Mutating a Minibinder Against an ArsC Family Reductase

The target was an ArsC family reductase from Pseudomonadota: MILYGIHNCDTVKKAKKLLDGYQVQYAYYDMRKHDVTERMVEDWLQSVSFEQLLNKRSTTWKNLTDLEKENPSVGLLCKYPTLIKRPVLENHGKVYVGLKLDEYEDMFSE

The starting design was a minibinder of 63 residues: QSFFEELRRILRRLYKSGDFKRAYAILSYFMDEATDSDSFYIIAKMLQRVQEQEEEYRRRRNQ

Folding the sequences together gives this model.
Amino acid sequence: MILYGIHNCDTVKKAKKLLDGYQVQYAYYDMRKHDVTERMVEDWLQSVSFEQLLNKRSTTWKNLTDLEKENPSVGLLCKYPTLIKRPVLENHGKVYVGLKLDEYEDMFSE
Amino acid sequence: QSFFEELRRILRRLYKSGDFKRAYAILSYFMDEATDSDSFYIIAKMLQRVQEQEEEYRRRRNQ
């Protein structure tokens, strides 16, 4: 499974702690260290909507041009990874956006 | 690329023999050594694959 995030994000830190507590193997993908590609985001969109991924509460969103806000794209998310809601968890071909404890418990609790 | 194909071949032998601990150790090593995003992502997808194989392996043994 792959956990996508940005370091020093509180929800990402909490997600890592939960996964470590369940003793599951995962790769952590740091979206500031590594590129977010269009193919990667397009794969996520097989499980979730673009609106579910889009972080309109970020300062990055607020600073976009009117044209960019009217027509947000996969390319825009790749250009500004802070526009992506965090964390993104990829597990068994499904994608989970944000930290929702019931979803993590359903996946990993015994 | 021939390196990633060779790595996949090694991992397949390990998880078919039930040696998932060594498979994860090898993947952790190459994730730490990866210098580019594409290599890291390929290795991360391999980890995901090995986990799927471990779950299948355990399911078959619990029948």

The site spanned strand residues of the target (Ile2, Tyr4, Ala27 to Tyr29, Glu90), neighboring loops (including Met1, Gln25, Tyr26, His34, Asp35 and His92) and the helical Met40. The binder met it mainly with its third helix, from Ser37 to Glu55, helped by Tyr24 and Met31 of its second. All structures and effects on binding described here were computed, and none was measured. Each variant of the binder was compared with the parent sequence, meaning the best design up to that point.

The first variant changed glutamine 48 to alanine. The glutamine had rested against the target's Met1 and hydrogen-bonded to both the side chain and backbone of its Glu90. The mutation was predicted to be deleterious. Alanine kept the Met1 contact, but a methyl group cannot form hydrogen bonds, and in this background their loss apparently went uncompensated.

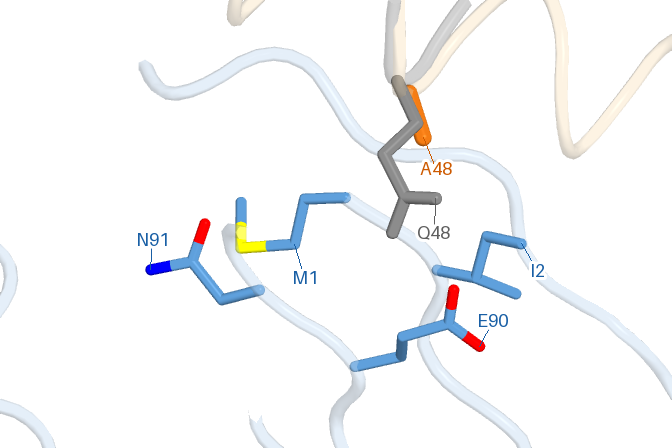
Glutamine 48 to alanine near the target's Met1, Ile2 and Glu90, with the old side chain gray, the new one orange and target residues blue. Throughout, dashed lines are the polar contacts of just the one model drawn; the text counts only contacts that most of the models share.

The next variant combined phenylalanine 40 to histidine, leucine 47 to tyrosine and glutamate 52 to aspartate. On the target, the phenylalanine had touched Tyr28, Tyr29 and His34, the leucine had touched Tyr26 and Ala27, and the glutamate had only grazed His92. Predicted affinity fell. The binder could not be placed reliably, so there were no new contacts to read and no single mutation could be blamed.

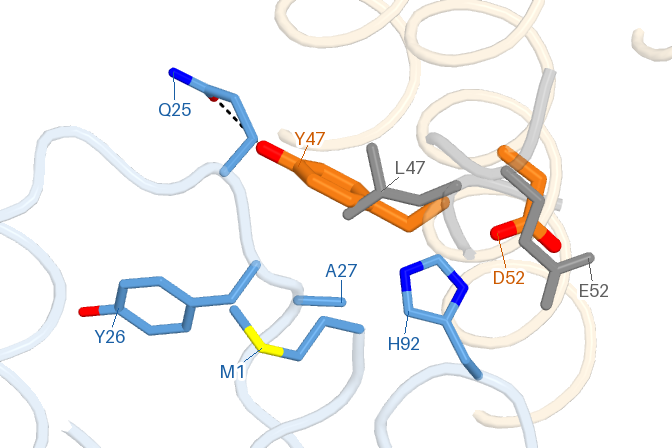
Leucine 47 to tyrosine and glutamate 52 to aspartate, with the target's Gln25, Tyr26, Ala27 and His92.

Changing glutamine 48 to phenylalanine put a ring in place of the amide that had bonded to the target's Glu90, beside Met1. This was predicted to be highly damaging, and the model settled on no dependable complex. A rigid, nonpolar ring may have been too bulky for this spot, while offering the carboxylate no hydrogen bond.

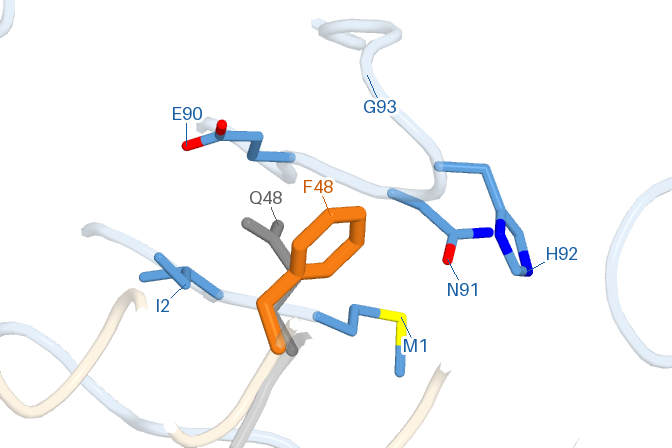
Glutamine 48 to phenylalanine among the target's Met1, Ile2, Glu90 and His92.

Another variant changed tyrosine 41 to glutamate. The tyrosine had nestled among the target's Tyr4, Tyr29 and Met40. Predicted affinity decreased sharply, and the binder's position became uncertain. Aromatic rings and a methionine make a largely hydrophobic patch, where burying a carboxylate would probably cost much and return little.

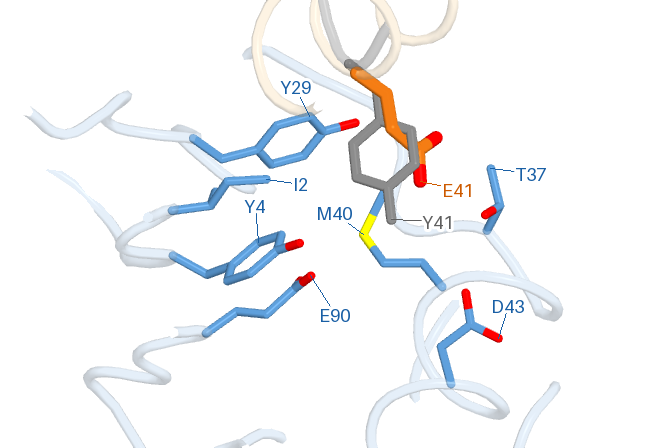
Tyrosine 41 to glutamate, overlaid on the parent's pose, near the target's Tyr4, Tyr29 and Met40.

Aspartate 36 to serine was then paired with glutamine 51 to threonine. The aspartate, in a binder loop, had no lasting contact with the target, whereas the glutamine hydrogen-bonded to the target backbone at Met1 and Gln25. The pair was predicted to be beneficial, and this variant became the parent sequence. Ser36 also stayed clear of the target. Thr51 kept the bond to Met1 and leaned against Gln25, while the binder's Glu52 gained contact with the target's His92 and its Gln48 lost the bond to the Glu90 backbone. Threonine offers a hydroxyl and a methyl on a short side chain, which may suit this spot, although the two mutations were not tested separately.

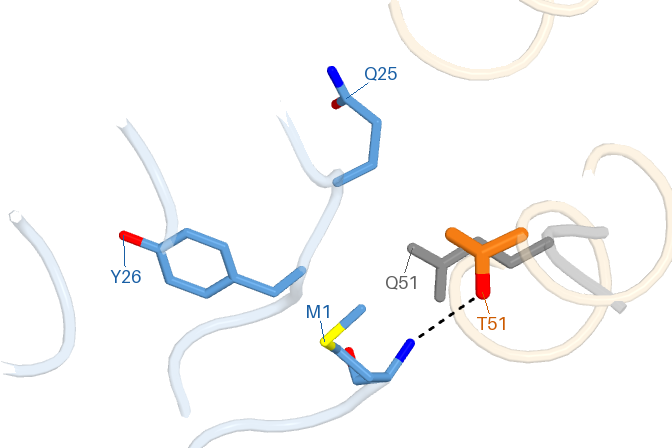
Glutamine 51 to threonine beside the target's Met1, Gln25 and Tyr26.

The following variant carried tyrosine 24 to arginine, phenylalanine 40 to asparagine and glutamate 55 to alanine. On the target, the tyrosine had touched Gln25, the phenylalanine had lain by Tyr29 and His34, and the glutamate had hydrogen-bonded to His92. Together the mutations were predicted to diminish binding greatly. No trustworthy arrangement emerged. Giving up aromatic surface and a hydrogen bond at once was plausibly too much, but the share of each mutation was unknown.

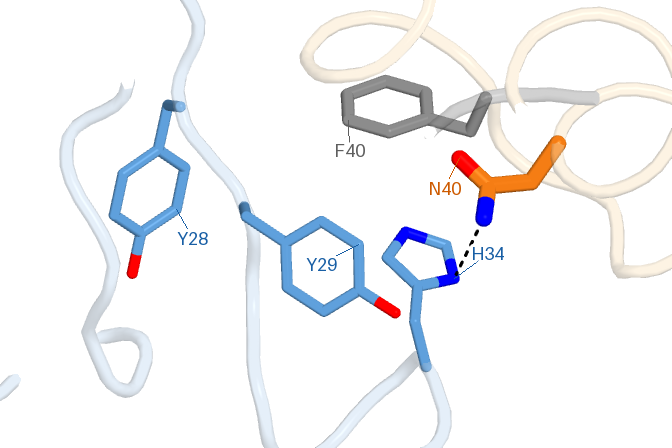
Phenylalanine 40 to asparagine near the target's Tyr28, Tyr29 and His34.

Next came leucine 47 to phenylalanine. In the parent sequence, the leucine touched only the target's Tyr26. Predicted affinity rose substantially, and the mutation was carried forward. The ring reached across the target's Gln25, Tyr26 and Ala27, and the binder's Gln48 regained its bond to the Glu90 backbone, though its Ala44 lost contact with the target's Ile2. A broad, flat side chain probably covered this stretch more fully than leucine could.

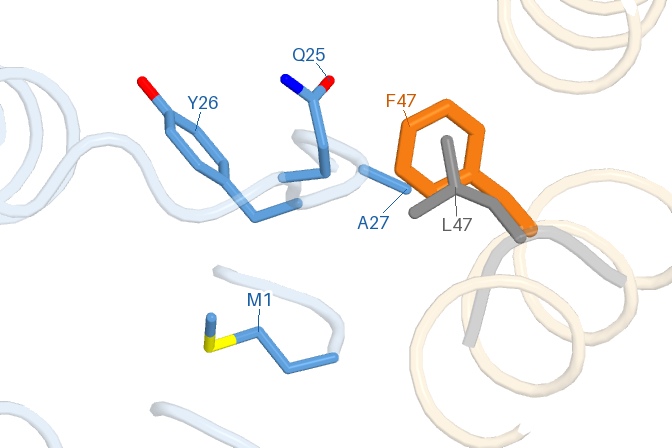
Leucine 47 to phenylalanine against the target's Gln25, Tyr26 and Ala27.

Aspartate 32 to glutamate altered a residue of the second helix that had no persistent contact with the target. It was predicted to be neutral, and the parent sequence was retained. The glutamate made no steady contact either, so lengthening the side chain while keeping its charge presumably left the interface as it was.

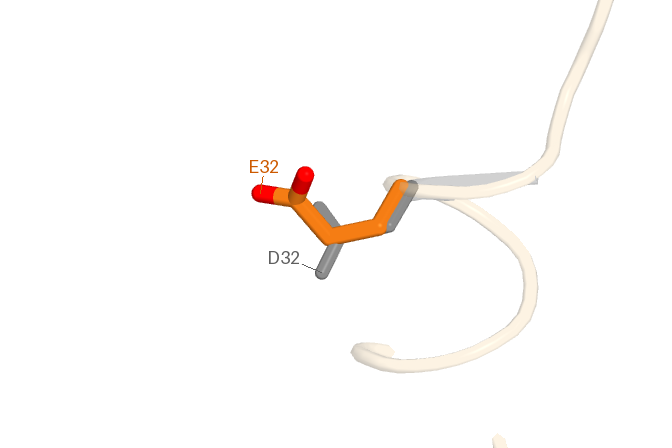
Aspartate 32 to glutamate, with no target residue near enough to be drawn.

Phenylalanine 40 to leucine replaced the ring lying against the target's Tyr29 and His34. The mutation was predicted to be strongly deleterious. Leucine touched the same residues, and the binder's Tyr41 even gained a hydrogen bond to the target's Asp43, but its Ser37 lost contact with His34 and its Gln48 lost the Glu90 backbone bond. Keeping the same neighbors does not guarantee the same fit, and a flat ring likely matched these aromatic partners better than a branched chain.

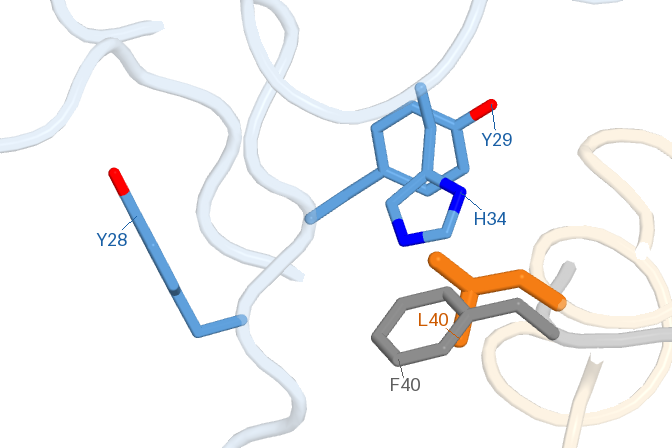
Phenylalanine 40 to leucine beside the target's Tyr28, Tyr29 and His34.

Tyrosine 41 to phenylalanine removed just the hydroxyl from the ring seated among the target's Tyr4, Tyr29 and Met40. Predicted affinity fell steeply. The phenylalanine kept those partners and added Ile2, but the binder shifted, and its Ser37 lost its hold on the target's His34 and Asp35. The hydroxyl may have helped set the ring's position. It had no steady hydrogen bond to the target in the parent, however, so the contacts did not fully explain the loss.

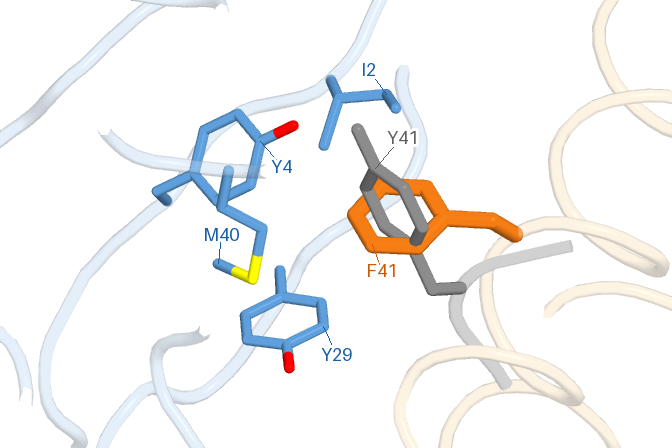
Tyrosine 41 to phenylalanine among the target's Ile2, Tyr4, Tyr29 and Met40.

A further variant joined phenylalanine 40 to tyrosine, glutamine 48 to alanine and arginine 49 to histidine. On the target, the phenylalanine had touched Tyr29 and His34, the glutamine had touched Met1 and Ile2 and bonded to Glu90, and the arginine had no regular partner. The combination was predicted to boost binding, and all three mutations entered the parent sequence. Tyr40 preserved the ring contacts and added a hydrogen bond to the backbone of the target's Tyr28. Ala48 still touched Met1 and Ile2, while His49 made no steady contact. The new bond was a plausible source of the gain, though it was not isolated. Alanine 48 alone had been unfavorable in the starting design, so either its effect depended on the background or the other mutations outweighed its cost.

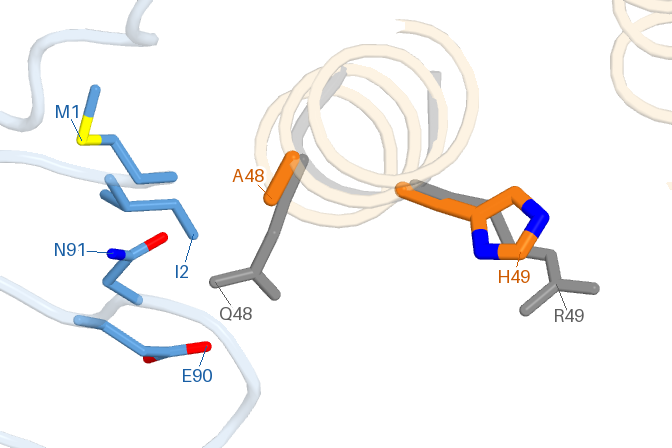
Glutamine 48 to alanine and arginine 49 to histidine, with the target's Met1, Ile2 and Glu90.

Tyrosine 41 to arginine introduced a positive charge where the ring had met the target's Tyr4, Tyr29 and Met40. This was predicted to be severely damaging, and no convincing docked structure was found. Since glutamate had also fared badly, this patch seemed ill suited to a charge of either sign.

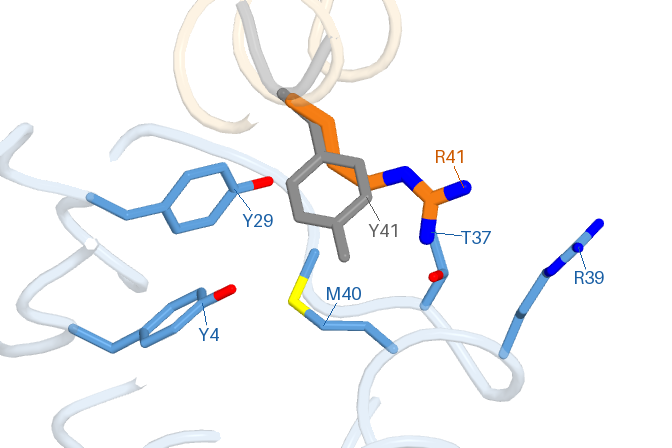
Tyrosine 41 to arginine, overlaid on the parent's pose, near the target's Tyr4, Tyr29, Arg39 and Met40.

Tyrosine 24 to lysine was tested with tyrosine 41 to methionine. The former tyrosine had touched the target's Gln25, and the latter its Tyr4, Tyr29 and Met40. Predicted affinity decreased greatly, leaving the binding mode unresolved. Flexible methionine may have been unable to reproduce the shape of the ring, though the lysine could also have contributed.

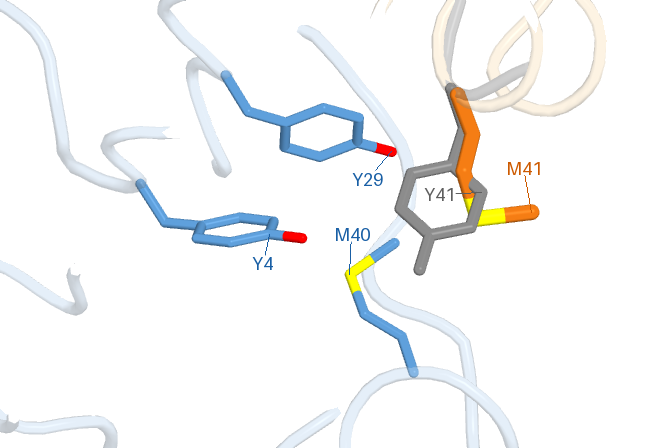
Tyrosine 41 to methionine, overlaid on the parent's pose, with the target's Tyr4, Tyr29 and Met40.

Serine 37 to asparagine came with lysine 45 to leucine. The serine had sat against the target's His34 and Asp35, bonding to the Asp35 backbone, while the lysine had touched the target's Ile2 and formed a salt bridge with its Glu90. The pair was predicted to diminish binding markedly. The binder moved, and neither new residue held a steady contact. Leucine cannot form a salt bridge, and asparagine may have been too large for the serine's place, so either could have loosened the helix.

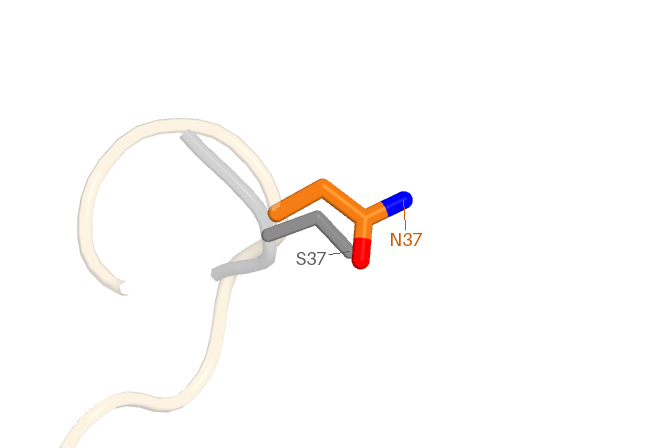
Serine 37 to asparagine, with the old binder overlaid on the new pose and no target residue near enough to be drawn.

Phenylalanine 47 to threonine exchanged the ring spanning the target's Gln25, Tyr26 and Ala27 for a small polar side chain. Predicted affinity dropped by a large margin. Threonine reached only Ala27. Among the single mutations here, phenylalanine had outdone both leucine and threonine, suggesting that coverage of this surface mattered.

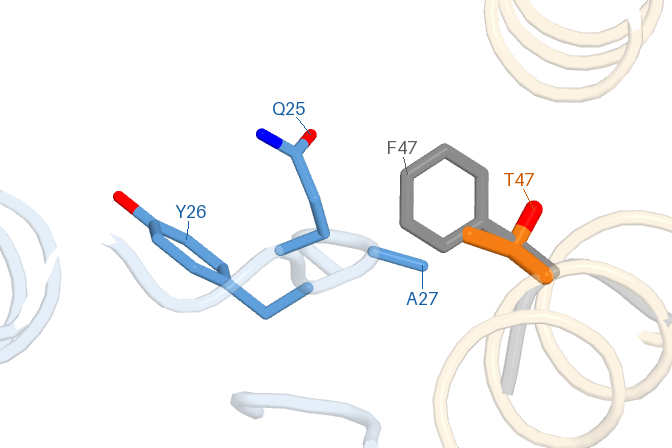
Phenylalanine 47 to threonine beside the target's Gln25, Tyr26 and Ala27.

Another variant brought together alanine 44 to leucine, phenylalanine 47 to leucine and alanine 48 to glutamine. On the target, these residues had respectively brushed Ile2 and Ala27, covered Gln25 to Ala27, and touched Met1 and Ile2. The set was predicted to be very deleterious, and the complex could not be modelled with any assurance. Losing the ring at 47 probably contributed. Leucine at 44 may also have crowded the target's strands, but it was never tested alone.

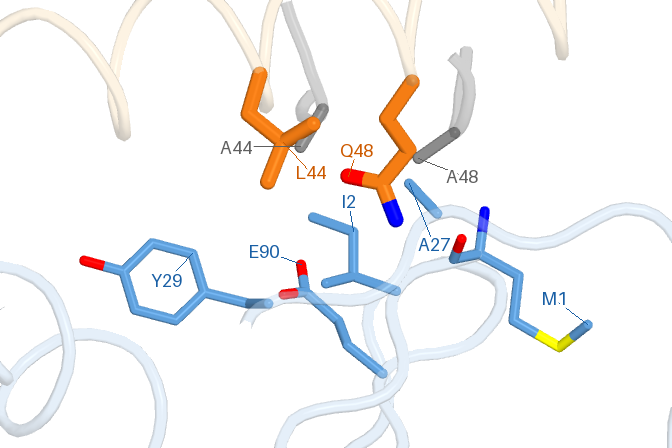
Alanine 48 to glutamine and alanine 44 to leucine, near the target's Met1, Ile2, Ala27, Tyr29 and Glu90.

Serine 37 to threonine was combined with tyrosine 41 to tryptophan. The serine had engaged the target's His34 and Asp35, and the tyrosine its Tyr4, Tyr29 and Met40. Predicted affinity decreased. Tryptophan kept the tyrosine's partners, hydrogen-bonded to Tyr4 and extended to the target's Arg39 and Asp43, with which the binder's Lys45 also gained a salt bridge. Threonine touched Asp35 but lost the backbone bond and the His34 contact. That loss may have outweighed the gains, or the larger ring may have fitted less well.

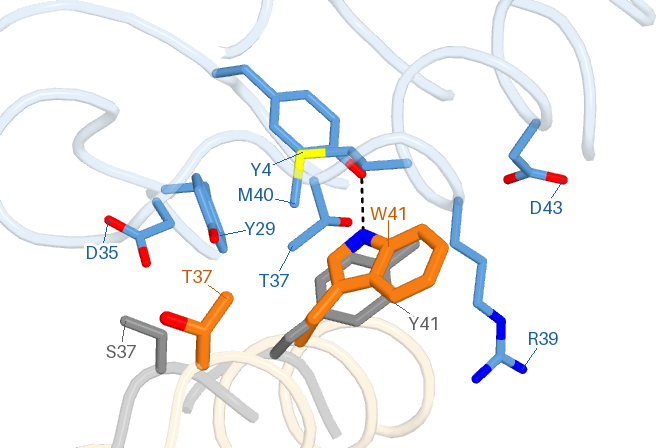
Tyrosine 41 to tryptophan and serine 37 to threonine, with the target's Tyr4, Tyr29, Asp35, Arg39, Met40 and Asp43.

Tyrosine 41 to leucine was tried with glutamate 52 to histidine and glutamate 55 to aspartate. The tyrosine had lain among the target's Tyr4, Tyr29 and Met40, and both glutamates had touched its His92, with Glu55 forming a hydrogen bond. The variant was predicted to be strongly damaging. His52 and Asp55 each bonded to His92, but leucine no longer reached Tyr4. Given the other results at 41, the missing tyrosine was the likeliest cause, though not a proven one.

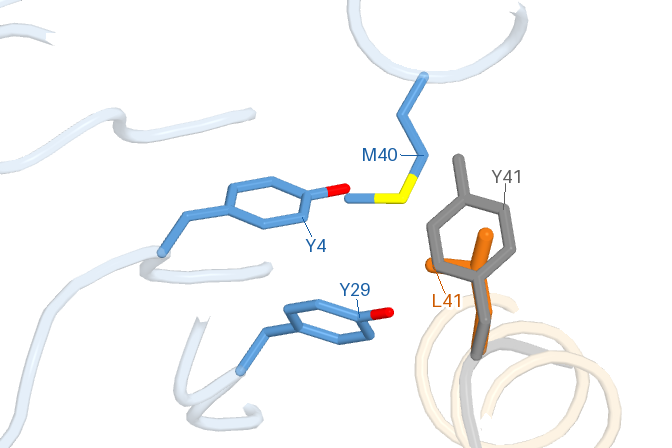
Tyrosine 41 to leucine among the target's Tyr4, Tyr29 and Met40.

The best design overall therefore carried Ser36, Tyr40, Phe47, Ala48, His49 and Thr51. Its interface was modelled with confidence, and its predicted affinity was far above that of the starting design. Its sequence was: QSFFEELRRILRRLYKSGDFKRAYAILSYFMDEATSSDSYYIIAKMFAHVTEQEEEYRRRRNQ

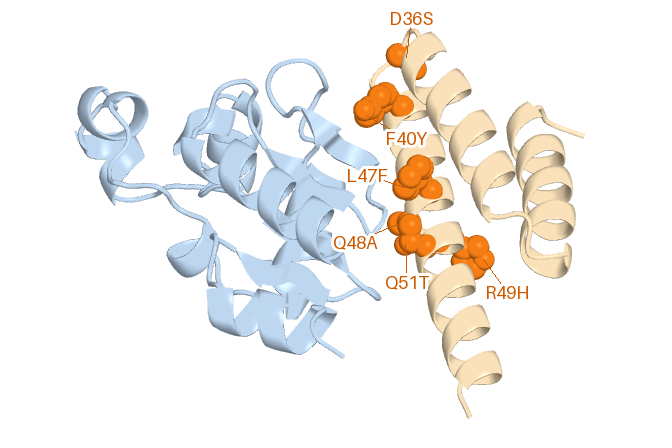
The final complex, with the target pale blue, the binder pale orange and side chains that differ from the start as orange spheres.

For this target, the predictions favored a helix presenting aromatic side chains at binder positions 40, 41 and 47. At 41 they favored tyrosine against the target's Tyr4, Tyr29 and Met40, and every replacement fared worse, even phenylalanine. At 40 they favored a ring against the target's Tyr29 and His34, with tyrosine in the best design also bonding to the Tyr28 backbone. At 47 they favored phenylalanine across the target's Gln25 to Ala27.

Around this core, and with evidence mostly from combined mutations, they favored serine at 37 for the target's Asp35 backbone, lysine at 45 for its Glu90 and threonine at 51 for its Met1 backbone, with alanine at 44 and either glutamine or, in the final background, alanine at 48. The predictions argued against charge at 41, a bulky ring at 48, and smaller, nonaromatic side chains at 40, 41 or 47.